Mutating a Minibinder Against a TIGR00725 Family Protein

The target is a TIGR00725 family protein, or possibly one domain of it, with the sequence: MRVSVIGGSSIPPDTAAVAEELGIELAERGHTVVCGGLGGVMEAVCRGAREGGDGSETGDEAEPGDGVETIGILPTDRRTDANPHVTTPIATGLGHARNALVVMNGDAAIAVNGGPGTLSEIGLALAHGRPVAGLDTHDVEGVEAVDSPAAAAEYAERAVTETGPGP

The starting binder, our first template, has the sequence: SKNLTREERQQLGNLLLFRAPFNIAFQALKKAGITEEQVEELKSYFREVYGGWKSRIDLDLPSADEVLAEIEAQ

Co-folded model of the target and the binder:
Amino acid sequence: MRVSVIGGSSIPPDTAAVAEELGIELAERGHTVVCGGLGGVMEAVCRGAREGGDGSETGDEAEPGDGVETIGILPTDRRTDANPHVTTPIATGLGHARNALVVMNGDAAIAVNGGPGTLSEIGLALAHGRPVAGLDTHDVEGVEAVDSPAAAAEYAERAVTETGPGP
Amino acid sequence: SKNLTREERQQLGNLLLFRAPFNIAFQALKKAGITEEQVEELKSYFREVYGGWKSRIDLDLPSADEVLAEIEAQ
């Protein structure tokens, strides 16, 4: 499935670690990451999804392309503005309005920490009928507060299975 | 007959396009019963983004607070 990951572009190391672990979890479950393609939570989750799991931990043979697709829907008109862990950069030129596209292109959303901009993106996800899990984020009715990346991924899978993918 | 630079035209486009998704999000969050503190956080976010773009555009545009008043009146 496609999972929209939303969160701040300037974040503390603890939040980056949580976002990276979320990326690992989504990749292990075979889920595509959709995000805004820039820094902070967006880069950390893409990094986890692409470089997650020590490919050498059980042996020396890491398979090329074992990570999931990471889709970066960028506010600018330049695909090269994407963080280095985006596999599919999409330039839009829409600025902050592109956040609606990030939400619409996921079957579920996971919010990681974040400030008022993340709260606004949560509102977009709710308005578009997407299930939303929250990791250390705003307390909002309709957001499933979870305490781990694994729990966030499990909620997203469960919520989509019970309600079907978005249109 | 306003002579905006290419960058100013892009900023104006971004400013005009920002209002609709913000309004959609704001209305959905109000339905979700967000607190007054969260409402003020959203308004402050809108003022920062809208005000930042407005200040870079040499046009007589409505203030962020005038726009927020319209949004709240819906």
């Amino acid at each position: 499935m496609r999972v929209s990951v939303i969160g701040g572009s300037s974040i503390p190391p603890d939040t980056a670690a949580v976002a990276e672990e979320l990326g690992i979890e989504l990749a292990e479950r075979g889920h595509t990451v959709v995000c805004g393609g820039l820094g902070g939570v967006m880069e950390a989750v893409c990094r986890g999804a692409r470089e997650g799991g020590d490919g050498s931990e059980t042996g020396d043979e890491a398979e090329p392309g074992d990570g999931v697709e990471t889709i970066g829907i960028l506010p600018t008109d330049r695909r090269t503005d994407a963080n280095p862990h985006v596999t599919t950069p999409i330039a839009t030129g829409l600025g902050h309005a592109r956040n609606a596209l990030v939400v619409m292109n996921g079957d579920a959303a996971i919010a990681v920490n974040g400030g008022p901009g993340t709260l606004s993106e949560i509102g977009l996800a709710l308005a578009h009928g997407r299930p939303v899990a929250g990791l250390d984020t705003h307390d909002v009715e309709g957001v499933e507060a979870v305490d781990s990346p694994a729990a966030a991924a499990e909620y997203a899978e469960r919520a989509v299975t019970e309600t079907g993918p978005g249109p | 007959s306003k002579n905006l630079t290419r960058e100013e035209r892009q900023q104006l486009g971004n400013l005009l396009l920002f209002r609709a998704p913000f309004n959609i999000a704001f209305q959905a969050l109000k339905k979700a019963g967000i607190t007054e503190e969260q409402v003020e956080e959203l308004k402050s976010y809108f003022r920062e983004v809208y005000g930042g773009w407005k200040s870079r555009i040499d046009l007589d545009l409505p203030s962020a607070d005038e726009v927020l008043a319209e949004i709240e009146a819906q």

All structures and binding outcomes here are computational estimates, and none has been measured.

With Leu29→Met, the binder is expected to bind far less tightly. Leu29, in the binder's first helix, rests against target Leu119 and Gly123. Methionine keeps those neighbors and reaches target Ile122 and Val140, but binder Ala32 loses touch with target Glu141. The longer, more flexible chain probably fits less well than branched leucine, which stays.

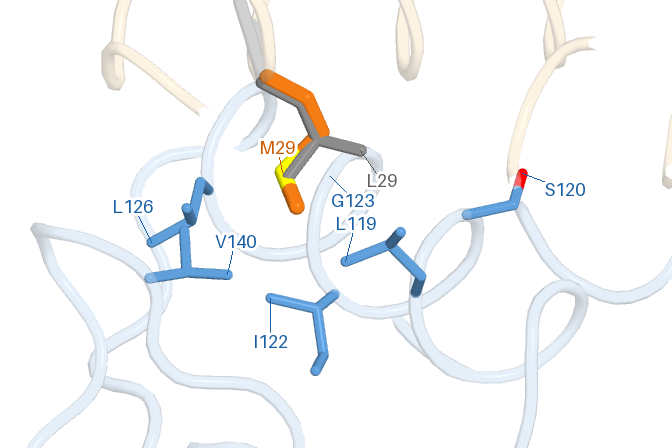
Leu29→Met, with the old side chain in gray, the new one in orange, and target residues including Leu119, Ile122, Gly123 and Val140 in blue. Here and below, any dashes link polar atoms that lie close in one sampled model; the discussion ignores those that don't recur across predictions.

For the binder in complex with the target, Trp53→Tyr is predicted to enhance affinity. Tryptophan at this position in the second helix lies against target His96. Tyrosine preserves that contact and adds a hydrogen bond to the His96 backbone, while binder Leu17 meets target Leu94. An aromatic ring tipped with a hydroxyl plausibly suits a site offering both packing and a polar partner. This mutant becomes the template.

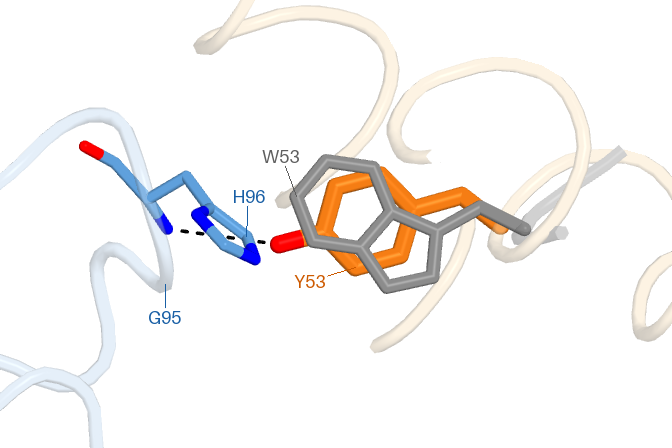
Trp53→Tyr beside target Gly95 and His96.

The Ser44→Ala mutation leaves predicted affinity about the same. Neither side chain makes a lasting contact with the target from this spot in the second helix, and alanine's greater tendency to form helices brings no evident benefit. The template keeps serine.

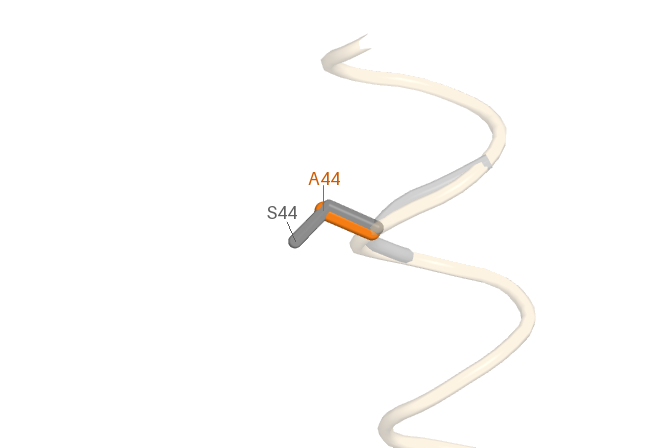
Ser44→Ala, with no target residue near enough to draw.

The Ile24→Met mutant is classed as affinity-neutral in the predictions. Isoleucine in the first helix touches target Leu124, whereas methionine lies against target Ala127 and His128. Binder Leu17 also parts from target Leu94. One patch of packing seems to substitute for another, and the mutation is not kept.

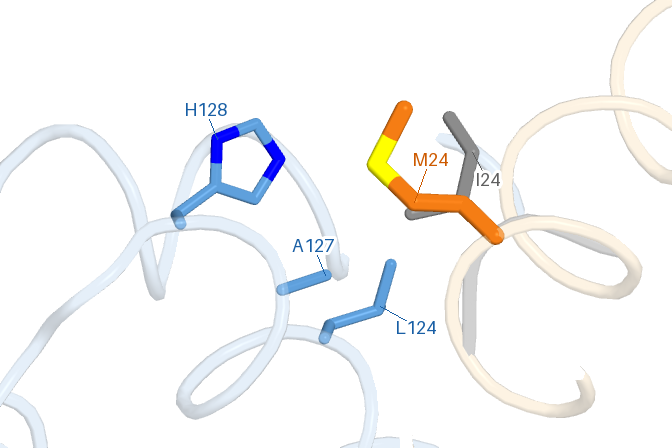
Ile24→Met near target Leu124, Ala127 and His128.

Against the template, Ala25→Glu is predicted to lose heavily on binding. This small residue of the first helix sits against Ser120, Gly123 and Leu124 on a target helix. Glutamate retains these contacts and hydrogen-bonds to Ser120, but binder Leu17, Pro21 and Ile24 all lose their packing on the target. A long, charged side chain probably wedges the helices apart and is costly to bury. Alanine stays.

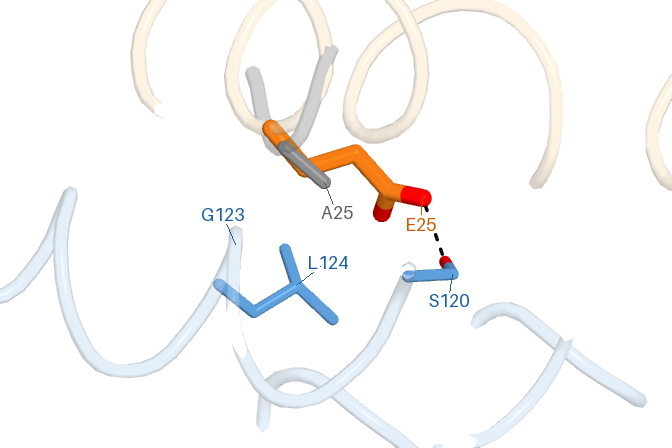
Ala25→Glu with target Ser120, Gly123 and Leu124.

The Val49→Ile mutant has a computed affinity similar to the template's. Both branched side chains lean on target His96 from the second helix, and the extra carbon finds no new partner. Valine is retained.

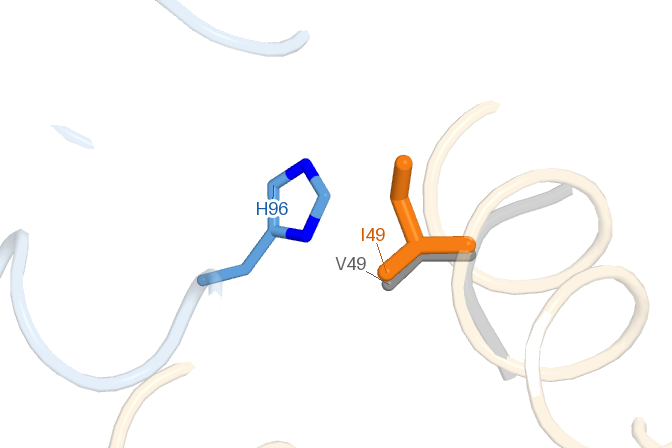
Val49→Ile next to target His96.

With Tyr45→Arg, binding is expected to be much weaker. Tyrosine in the second helix covers target Pro116, Gly117 and Ser120. Arginine hydrogen-bonds to target His96 but keeps only Gly117 of the old partners. Binder Gln10 also loses a hydrogen bond to the backbone of target Gly93, and binder Leu17 and Ile24 lose their packing. A slender, charged chain apparently cannot replace the broad ring, so tyrosine remains.

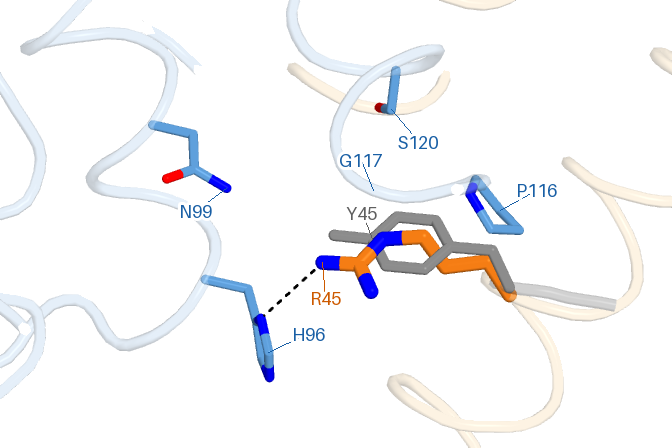
Tyr45→Arg among target His96, Pro116, Gly117 and Ser120.

In the modelled complex, Ala28→Ser is an affinity-neutral change. Alanine in the first helix touches target Ala127. Serine touches both Gly123 and Ala127 and hydrogen-bonds to their backbones. These bonds may only repay the cost of taking the hydroxyl out of water, and the template is unchanged.

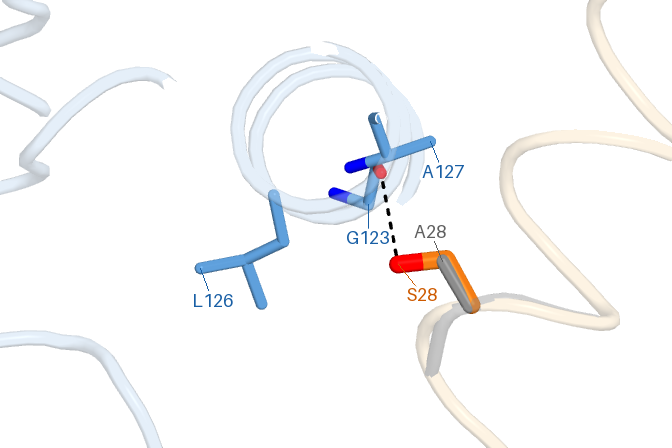
Ala28→Ser beside target Gly123, Leu126 and Ala127.

The Leu29→Trp mutation severely compromises predicted affinity. In this template, leucine contacts target Leu119, Gly123 and Val140. Tryptophan adds Ile122, Leu126 and a hydrogen bond to the Leu119 backbone. However, binder Ile34 comes away from target Val140, binder Gln38 loses its hydrogen bond to the backbone of target Asp139, and binder Leu17 leaves target Leu94. The bulky ring seems to make room at its neighbors' expense, and the mutant is discarded.

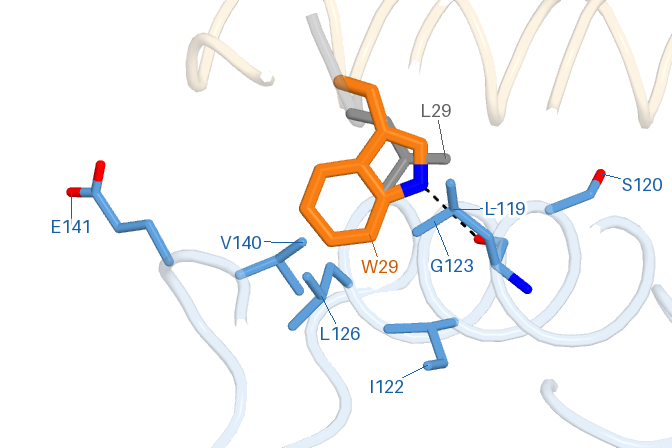
Leu29→Trp among target Leu119, Ile122, Gly123, Leu126 and Val140.

The Asn14→Leu mutant is classified as neutral for computed affinity. Asparagine in the first helix only grazes the target loop from Gly93 to Gly95. Leucine settles against target Leu94, but binder Leu17 loses that same partner and binder Gln10 loses its bond to target Gly93. Gain and loss may cancel, and asparagine stays.

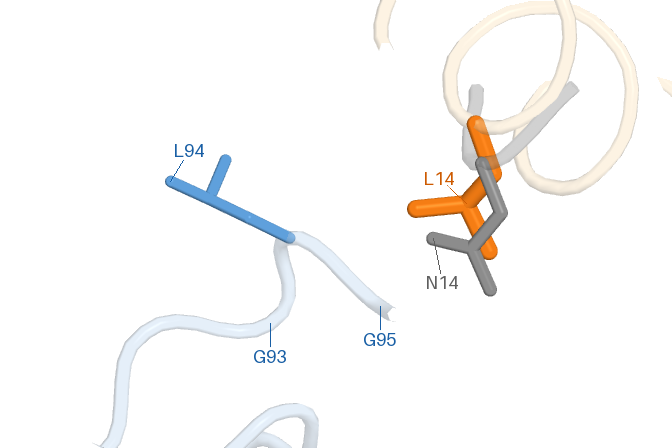
Asn14→Leu alongside target Gly93, Leu94 and Gly95.

Compared with the template, Ile24→Lys is predicted to tie on binding. Like methionine, lysine trades target Leu124 for Ala127 and His128, and binder Leu17 again separates from target Leu94. Tolerance of both charged and nonpolar chains suggests a partly exposed position at the rim of the interface. Isoleucine is kept.

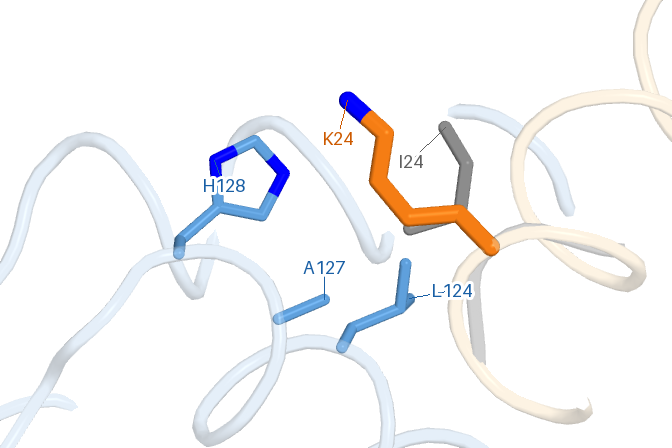
Ile24→Lys near target Leu124, Ala127 and His128.

For Glu41→Arg, modelled affinity is close to that of the template. Either residue rests against target Pro116 from the second helix. Since reversing the charge matters so little, the contact probably depends on the hydrocarbon part of the side chain. The mutation is not carried forward.

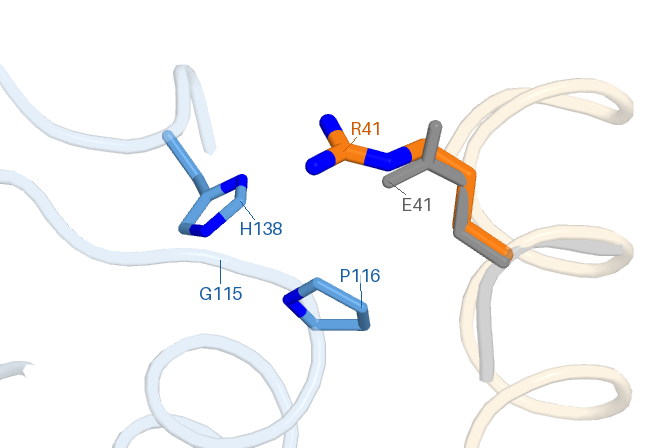
Glu41→Arg with target Gly115, Pro116 and His138.

With Gln27→Lys, the binder is expected to bind about as tightly as before. This position in the first helix has no persistent target contact with either residue, so the added charge appears to find no partner. Glutamine remains.

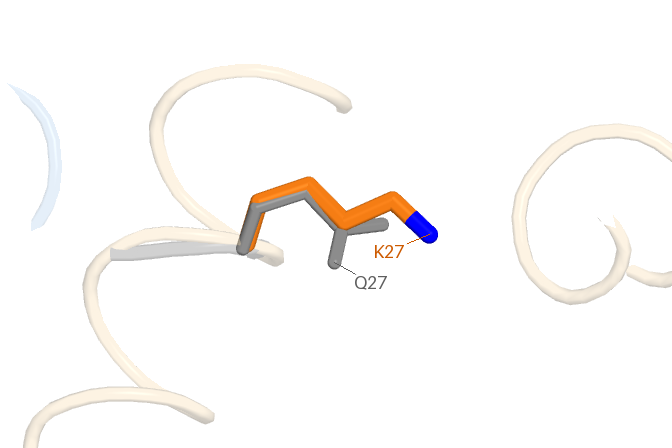
Gln27→Lys, with no target residue within drawing distance.

For the bound complex, Leu29→Phe is predicted to reduce affinity sharply. Phenylalanine keeps leucine's partners and adds target Ile122. Binder Pro21 gains contact with target Leu124, but binder Ile34, in the loop between the helices, loses target Val140. Methionine, tryptophan and phenylalanine all reach Ile122 and all fare badly, which suggests a pocket with little room for a chain that extends beyond leucine. The template keeps Leu29.

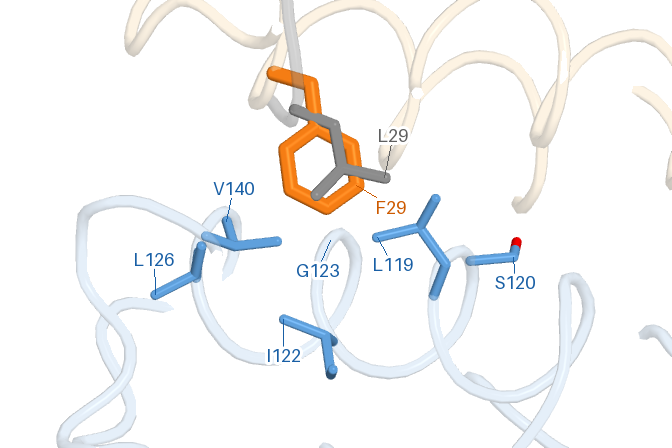
Leu29→Phe among target Leu119, Ile122, Gly123 and Val140.

The Tyr53→Gln mutation weakens predicted affinity for the target. Glutamine merely brushes target His96, giving up tyrosine's packing and backbone hydrogen bond. Binder Asn14 gains a bond to the backbone of target Gly93 and replaces binder Leu17 against target Leu94, but this does not appear to compensate. A polar group without the ring seems insufficient, and tyrosine is retained.

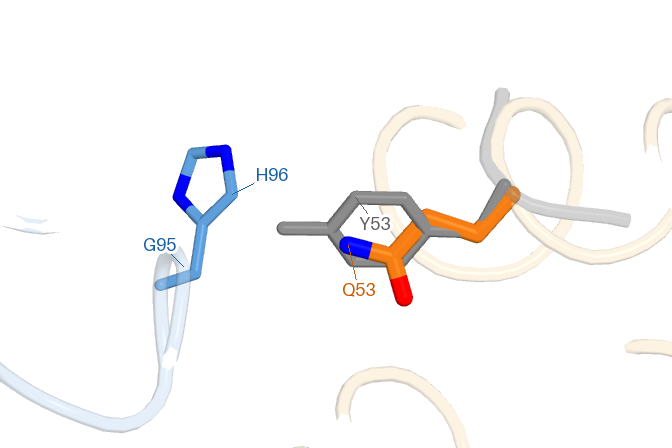
Tyr53→Gln beside target Gly95 and His96.

The Pro21→Asp mutant is classed as affinity-enhancing in the predictions. Proline in the first helix rests on target Ala97, whereas aspartate only skims Ala97, Ala100 and Leu124, so its own contacts do not explain the gain. Nearby, binder Asn14 hydrogen-bonds to the backbone of target Gly93 and meets Leu94, binder Leu17 shifts from target Leu94 to Ala97, and binder Ile24 leaves target Leu124. Proline lacks the amide hydrogen that helices use for bonding, and removing it may let this helix settle more favorably. This mutant becomes the template.

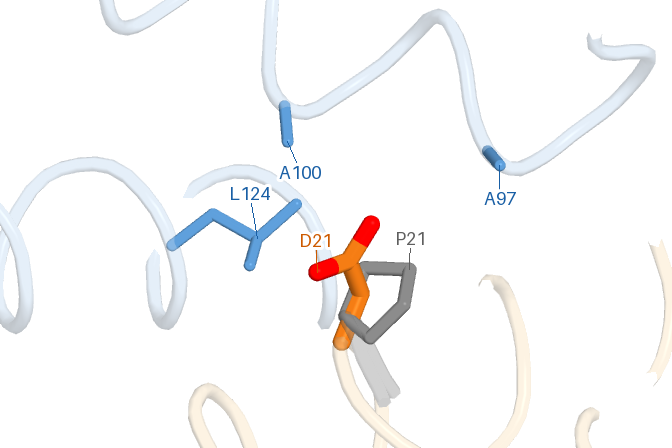
Pro21→Asp near target Ala97, Ala100 and Leu124.

Against this template, Asp21→Gln is expected to tie on binding. Glutamine turns aspartate's glancing contacts into packing against target Ala97 and Ala100, with a hydrogen bond to the Ala97 backbone. The tie fits the inference that the earlier gain comes from removing proline more than from adding a charge. Aspartate stays.

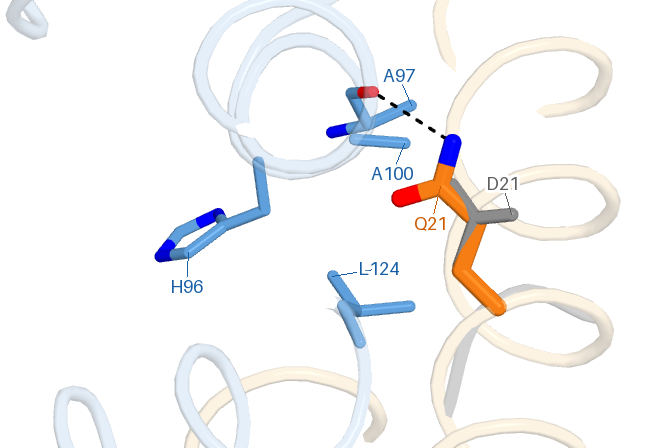
Asp21→Gln with target His96, Ala97, Ala100 and Leu124.

The best design carries Trp53→Tyr and Pro21→Asp, and is predicted to bind far better than the starting binder, with a confidently modelled interface. Its sequence is: SKNLTREERQQLGNLLLFRADFNIAFQALKKAGITEEQVEELKSYFREVYGGYKSRIDLDLPSADEVLAEIEAQ

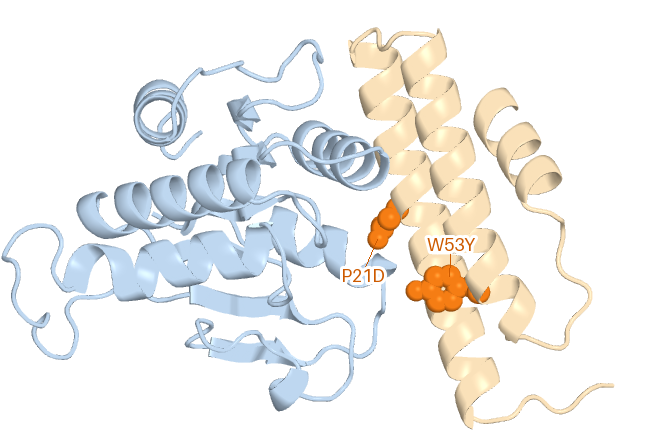
The whole final complex, with the target in pale blue, the binder in pale orange, and the changed side chains Asp21 and Tyr53 as orange spheres.

The predictions favor a binder that fits closely against the target's helical stretch from Pro116 to Ala127. On the binder, this calls for a small residue such as alanine at 25, leucine at 29 and the broad ring of tyrosine at 45. At target His96, binder Tyr53 is preferred to both tryptophan and glutamine, probably because it combines ring packing with hydrogen bonding. At binder position 21, either aspartate or glutamine is favored over proline.

Binder Phe18, Ala32, Ile34, Gln38 and Leu42 fill out the modelled interface, while binder Gln10, Asn14 and Leu17 engage the target from Gly93 to Ala97. Of these only Asn14 is mutated here, so the needs of the others remain untested. The substitutions tried at binder positions 14, 24, 27, 28, 41, 44 and 49 make little predicted difference.

The changes to avoid are a long, charged residue at 25, a longer or bulkier one at 29, and loss of the ring at 45 or 53. Added contacts and hydrogen bonds do not by themselves improve predicted binding to this target, especially when neighboring residues lose their hold in exchange.